Client: A methionine sits beside a cluster of phenylalanines at this site on the FKBP-type PPIase domain of Helicobacter pylori trigger factor. The binder is a nanobody, and both chains are numbered sequentially.

Target: DDKLTIDFEGFIDNAPFEGGKAENFNLILGSKQMLEDFEKALLGMQAGEEKEFPLTFPSKYHAEHLAGKEAFFKVKLHQIQAREML

Starting binder: EVQLVESGGGLVQAGGSLRLSCVASGIIDNLDTMAWYRQPPGNERDWVATIEPFAVEYADSVKGRFTVSRDNAKNTLYLQMNSLEPEDTATYYCWDEDEKIWGQGTLVTVSS

Predicted starting complex, target first:
């Protein structure tokens, strides 16, 4: 439920792909905005931390050109904002 | 609620370029999926492009000529239009898929 502000860049065959990069993107954990595996890779990160990880797109992914493709992502976590009470 | 305001439209010669902006304001949690549409004079509104996490898609008629990008720090969506042709003449609208909200539109006129 935390809100994360991140930069991310994805690569397929060692090349960036269109749509795979964003800066200052707001991700609400558990919202299903992103692939579950992408969210899982961010668990445990602290603000200011950078992480690189592989990610394989599902075979039934709605973006046909990415479906089933093996990618890796570089992520930088800028900020974690806790969800407001009630 | 989110409000969308487009700008950057105008008169341009065929072969020219324009960059449209769509600024989101108000109470914004995120802007995951955004799109550009256009409505040529006397016609229905047509899809142009969609940007979402990890993907950008374009209508065949604009692919290779138009590029969508965004600046999340400014809550702004861009449409870079190159190699413009008279058939690109339309009012261009920004669409927020998550909020189901249209912008007010910006007119692009391409002359020969």

Consultant: Every structure and outcome here is predicted, not measured. Initially, the binder's CDR2 rests P53 and F54 against that methionine, target M34, while CDR1 and the framework touch nearby. We compare each candidate with the template, the best design so far.

Client: Does the Y58->E candidate bind less or more avidly than the template?

Consultant: Far less avidly, by prediction. In CDR2, Y58 hydrogen-bonds to and lies against target E18. Glutamate removes the ring and probably sets like charges together. No reliable pose emerges.

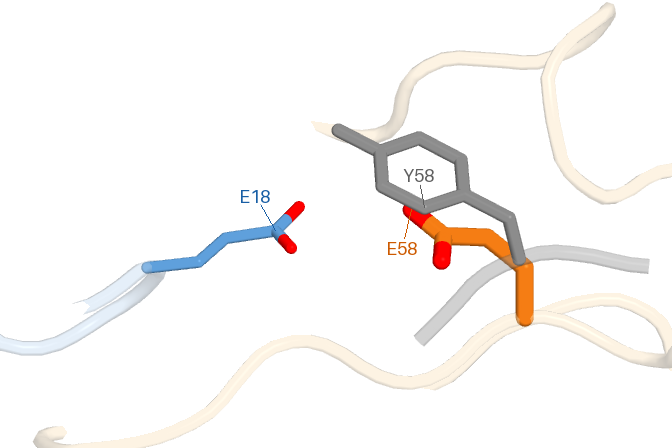
Y58->E near target E18, with the old side chain gray, the new one orange and target residues blue. In every panel, a dashed line is a polar contact in that particular model; some don't hold up in repeat predictions, and the text doesn't count them.

Client: Is F54->W + A55->K likely to make the binder stickier?

Consultant: No, likely much less sticky. F54 nestles among target F8, M34, F38, F57 and F73, and A55 makes a backbone hydrogen bond with target G19. Tryptophan may crowd that pocket, but with paired replacements and an uncertain pose, the cause stays open.

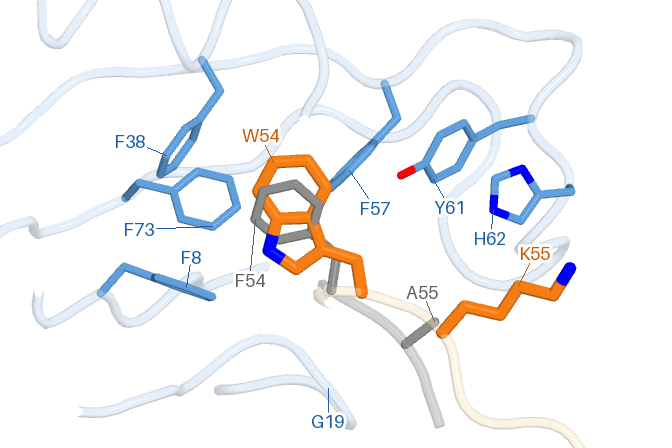
F54->W + A55->K, with target F8, G19, F38, F57 and F73.

Client: Would you expect A55->P + E57->F to loosen the hold?

Consultant: Yes, I expect it to loosen greatly, and the model finds no convincing placement. Binder E57 only grazes target A63. Proline lacks a backbone NH and restricts the loop, so it could disrupt the bond to target G19, though the new phenylalanine may also matter.

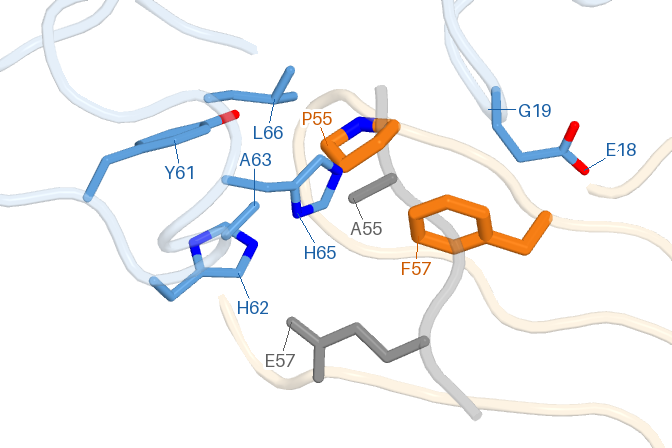
A55->P + E57->F, with target G19, A63 and H65.

Client: Compare Y58->T with the template: which binds more tightly?

Consultant: The template, in the prediction, and the candidate's pose is unresolved. Threonine keeps a hydroxyl but is probably too short to reach target E18 as tyrosine does.

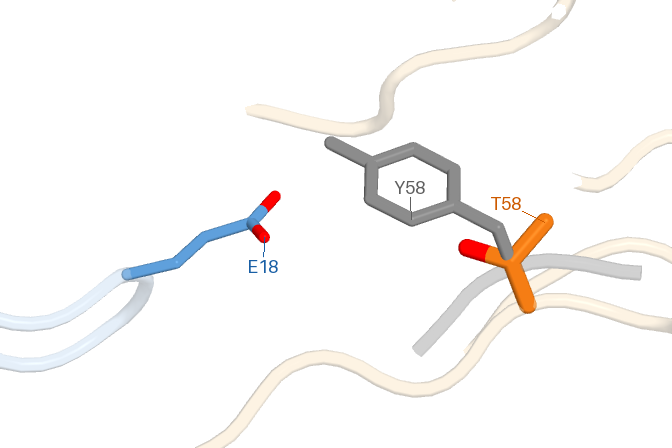
Y58->T beside target E18.

Client: Tighter or looser binding after D29->Q + V56->N?

Consultant: Looser, as modelled. D29 in CDR1 brushes target K3 and N26, while V56 leans on target E18. Losing a negative charge near lysine or a nonpolar contact could hurt, but no dependable pose distinguishes these possibilities.

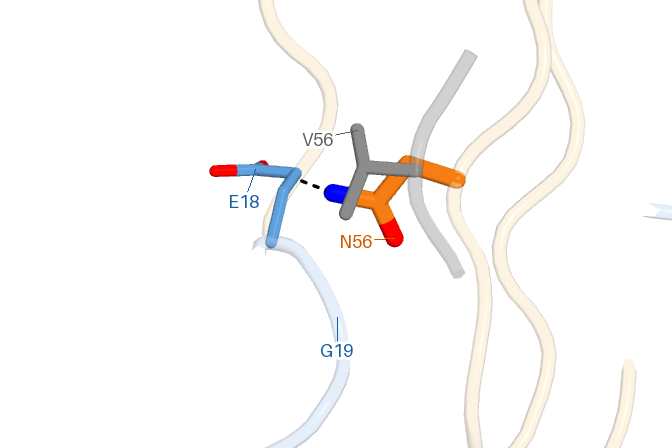
V56->N near target E18 and G19.

Client: Would the binder bind better or worse after F54->M + A55->H?

Consultant: Worse, the prediction says, with no settled pose. Flexible methionine may fill the target's phenylalanine pocket less snugly, or histidine may sit awkwardly by target G19.

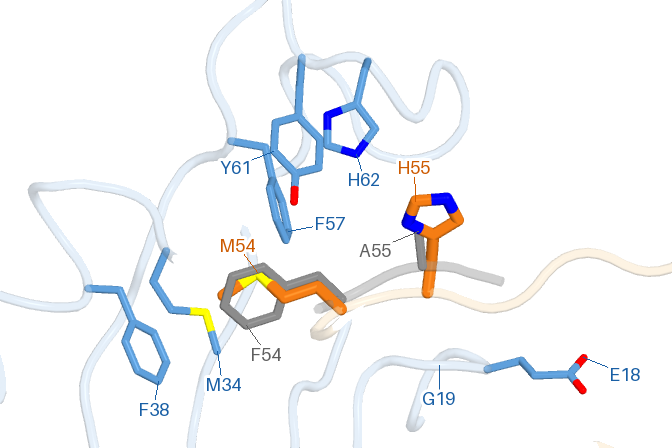
F54->M + A55->H, with target G19, M34, F38 and F57.

Client: Does D32->T + F54->L bind less or more avidly?

Consultant: More avidly, by prediction, so it becomes the template. In CDR1, T32 gives up aspartate's hydrogen bond to target Q33 but rests against both Q33 and F25. L54 keeps phenylalanine's pocket partners and adds target L35. Binder E57 settles onto target A63, while framework A73 leaves target N24. Closer nonpolar fit may explain the gain, though neither replacement earns the credit alone.

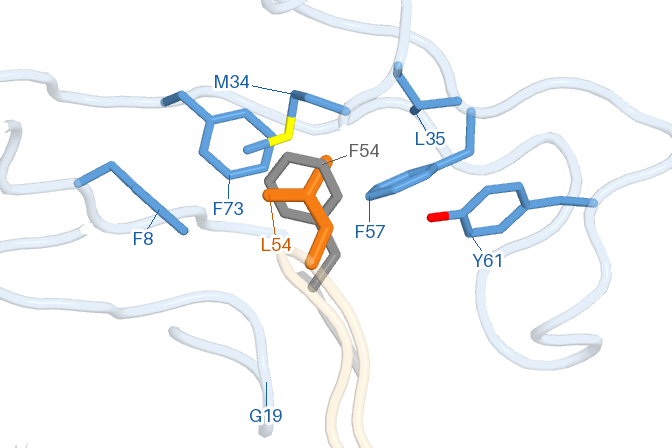
F54->L among target F8, M34, L35, F57 and F73.

Client: Is I28->V + E52->D likely to make it stickier?

Consultant: No, likely far less sticky. Binder residue 28 loses its faint touch on target K3. D52 keeps glutamate's hydrogen bond to target H62 and adds one to Y61, and binder D29 meets target I28. However, binder T32 leaves target F25, and framework N72 loses its hydrogen bond to target E23's backbone and its contact with N24. The shorter acid may pull the binder out of position.

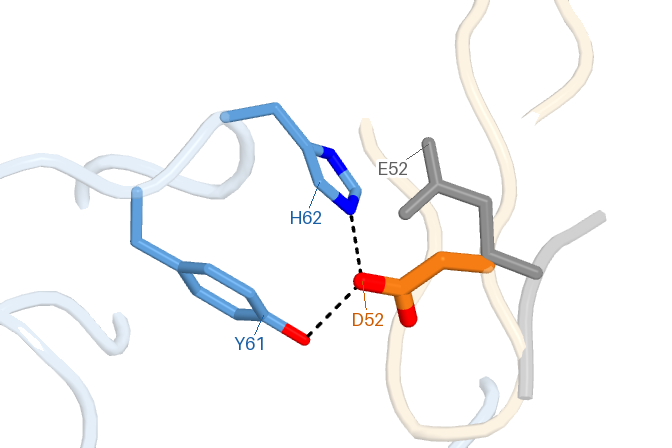
E52->D with target Y61 and H62.

Client: Would you expect Y58->T to loosen this template's hold?

Consultant: Yes, the computed hold loosens greatly. T58 hardly reaches target E18, the hydrogen bond disappears, and binder T32 slips off target F25. This supports the idea that tyrosine's reach matters.

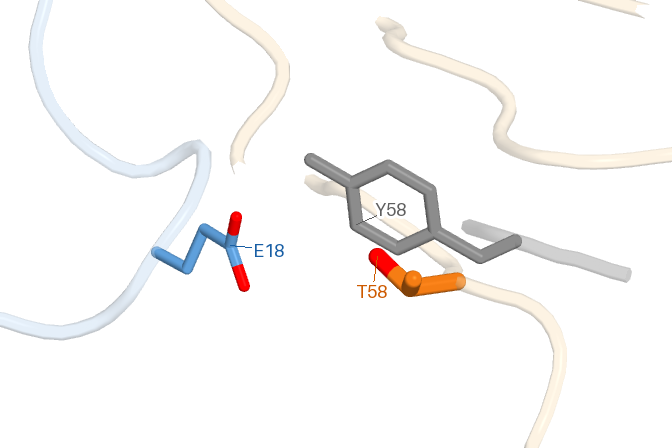
Y58->T next to target E18.

Client: Which binds more tightly, P53->L or the template?

Consultant: The template, by a wide predicted margin. P53 lies against target F25 and M34. Leucine is also nonpolar, yet gives no trustworthy pose, suggesting that proline's compact shape or backbone constraint matters.

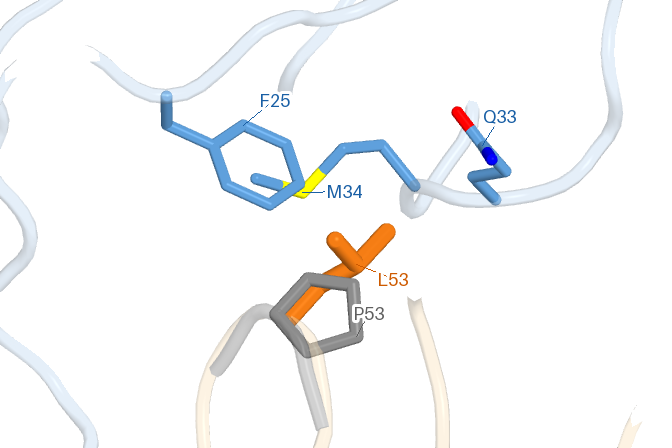
P53->L near target F25, Q33 and M34.

Client: Tighter or looser after A55->N + E57->L?

Consultant: Tighter, as modelled, and both carry forward. N55 keeps the backbone bond to target G19, adds a hydrogen bond to H65 and touches L66. L57 stays on target A63, a nonpolar neighbour that plausibly suits leucine better than glutamate. Binder V56 loses contact with target G19. Either replacement could supply the gain.

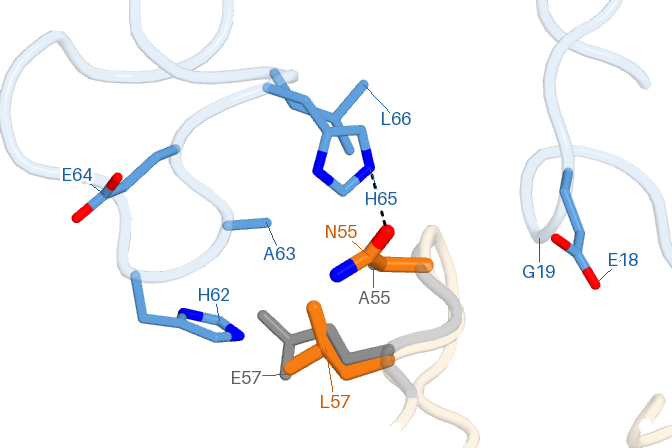
A55->N + E57->L, with target G19, A63, H65 and L66.

Client: Would it bind better or worse after T33->N?

Consultant: Much worse, according to the model. Binder T33 has no stable target contact, and asparagine merely grazes target Q33. Binder D29's backbone hydrogen bond moves from target K3 to N26, and binder N30 leaves target I28. Threonine may support CDR1's shape indirectly.

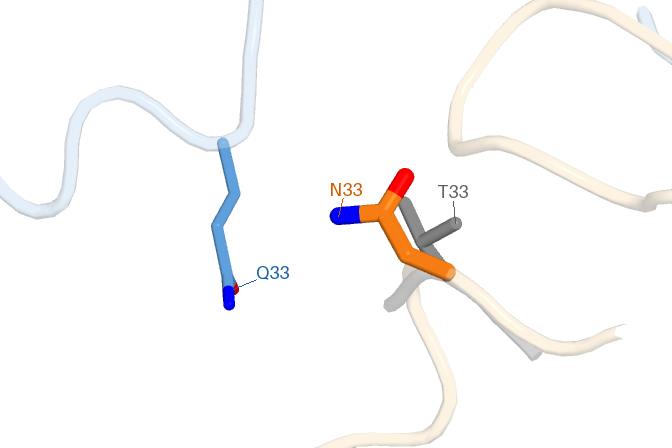
T33->N near target Q33.

Client: Does E99->R bind less or more avidly?

Consultant: More avidly, by prediction, making this the template. Neither side chain at this CDR3 position touches the target consistently, so contacts don't explain it. Added positive charge might suit the acidic target, but that is conjecture.

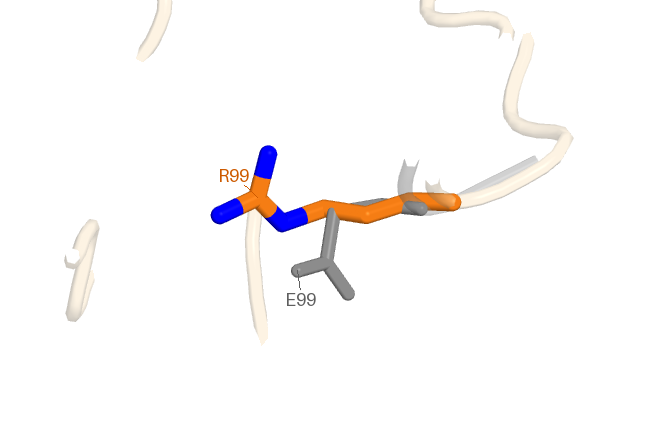
E99->R, with no target residue close enough to draw.

Client: Is P53->V likely to make it stickier?

Consultant: No, likely much less sticky. Valine still touches target F25 and M34, but binder N55 takes over the contact with target A63 from L57. As with leucine, losing proline's constraint may reshape CDR2.

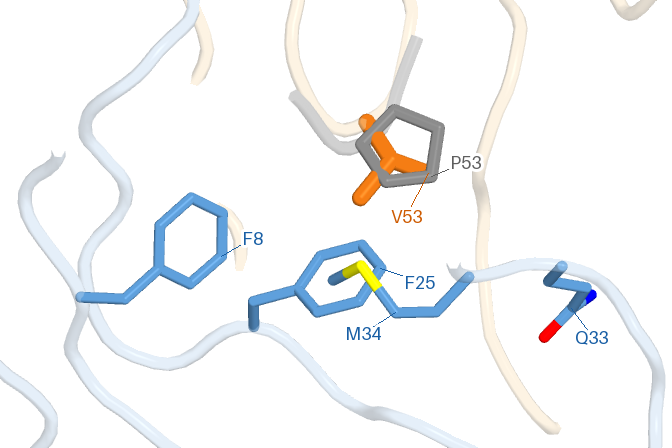
P53->V with target F8, F25, Q33 and M34.

Client: Would you expect N30->Y to loosen the hold?

Consultant: Yes, I expect a large loss. In CDR1, N30 hydrogen-bonds to target Q33 and the backbone of N26, and nestles against target N26 and I28. Bulky tyrosine probably cannot copy that small amide's bridge, and no credible pose appears.

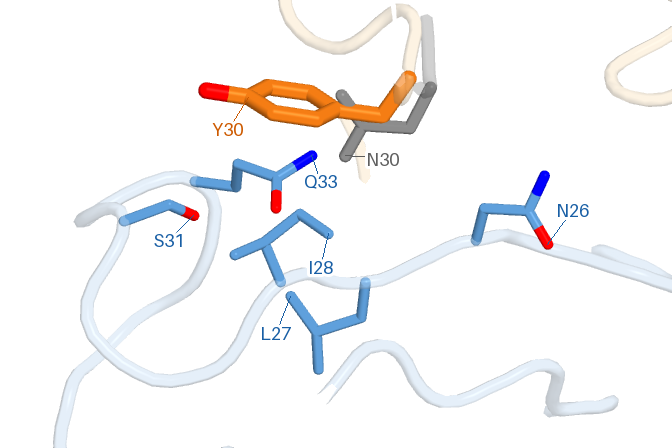
N30->Y near target N26, I28 and Q33.

Client: Compare L54->F + Y58->L with the template: which binds more tightly?

Consultant: The template is predicted to, by far, and the candidate's placement is uncertain. Phenylalanine fits the pocket in the starting design, so I suspect L58, which has no hydroxyl for target E18. The pairing prevents a firm assignment.

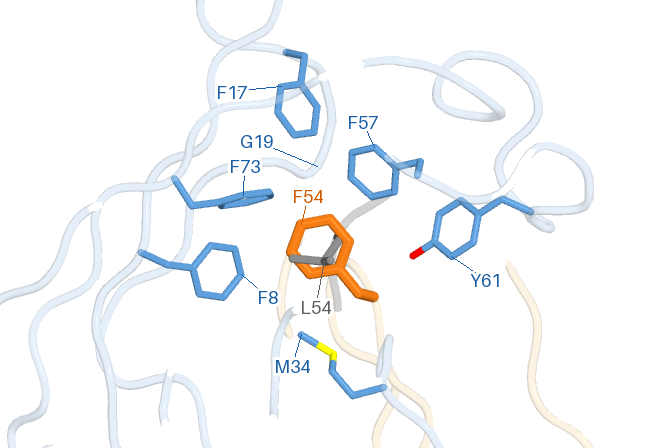
L54->F among target F8, F17, M34, F57 and F73.

Client: Tighter or looser after D29->Q + P53->W?

Consultant: Far looser, as computed, without a clear pose. D29 has a backbone hydrogen bond to target K3, which glutamine could in principle keep. Tryptophan in proline's place against target F25 and M34 is the likelier cause, given how leucine and valine fare there.

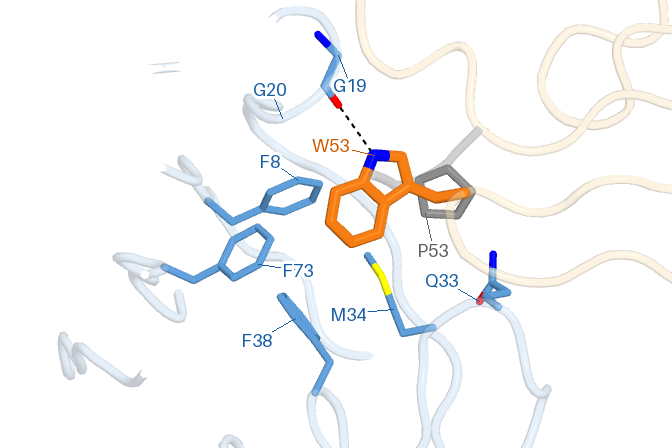
P53->W near target F8, Q33, M34 and F38.

Client: Would it bind better or worse after L54->F + N55->A?

Consultant: Worse, the prediction says. F54 touches the same pocket residues as L54, but A55 only skims its neighbours, losing the hydrogen bonds to target G19 and H65 and the close contact with L66. That points toward asparagine's value without isolating it.

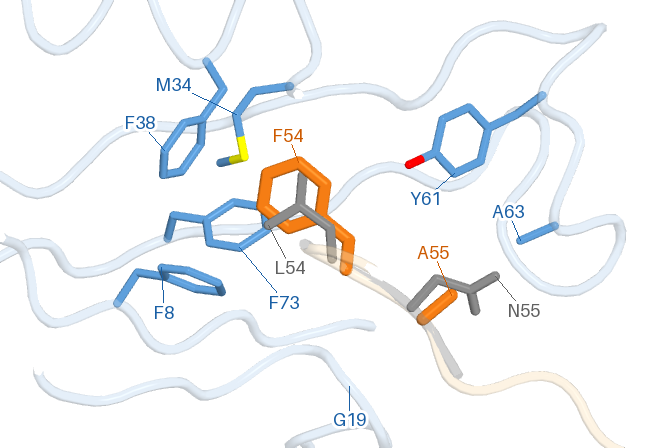
L54->F + N55->A, with target F8, G19, M34, F38 and A63.

Client: Which design comes out best overall?

Consultant: The one carrying D32->T + F54->L + A55->N + E57->L + E99->R. Its predicted binding is far better than the starting design's, with a confidently modelled interface.

Final binder: EVQLVESGGGLVQAGGSLRLSCVASGIIDNLTTMAWYRQPPGNERDWVATIEPLNVLYADSVKGRFTVSRDNAKNTLYLQMNSLEPEDTATYYCWDEDRKIWGQGTLVTVSS

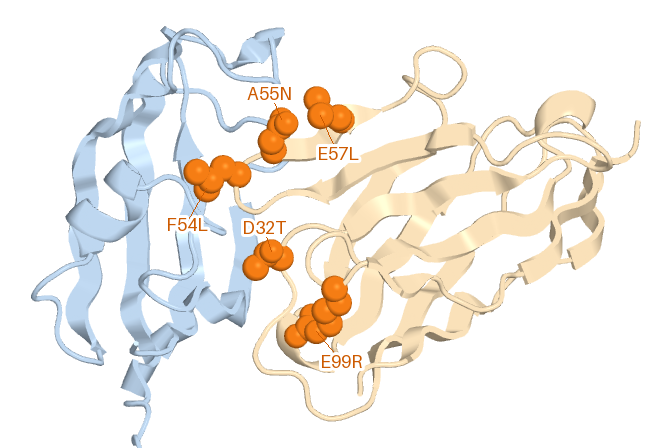
The whole final complex, with the target pale blue, the binder pale orange and side chains differing from the start as orange spheres.

Client: What does this target want from a binder?

Consultant: The predictions favor a CDR2 that puts a hydrophobic side chain at 54, leucine in the best design, into the pocket of target F8, M34, L35, F38, F57 and F73, with P53 against target F25 and M34. Around that core, they favor polar groups of suitable reach: binder E52 for target H62, N55 for H65 and, through its backbone, G19, and Y58 for E18. Nonpolar V56 and L57 cover target E18 and A63.

In CDR1, they favor N30 bridging target N26 and Q33, T32 against target F25, and an unchanged T33. Binder D29 and N72 add hydrogen bonds to target K3 and E23, and D98 adds one to Q33. R99 is favored for reasons that remain unclear.

They argue against replacing P53 or Y58, putting a bulky ring at 30, or putting asparagine at 33. Aspartate at 52, tryptophan or methionine at 54, and proline, lysine or histidine at 55 also look risky, though that evidence comes only from paired replacements.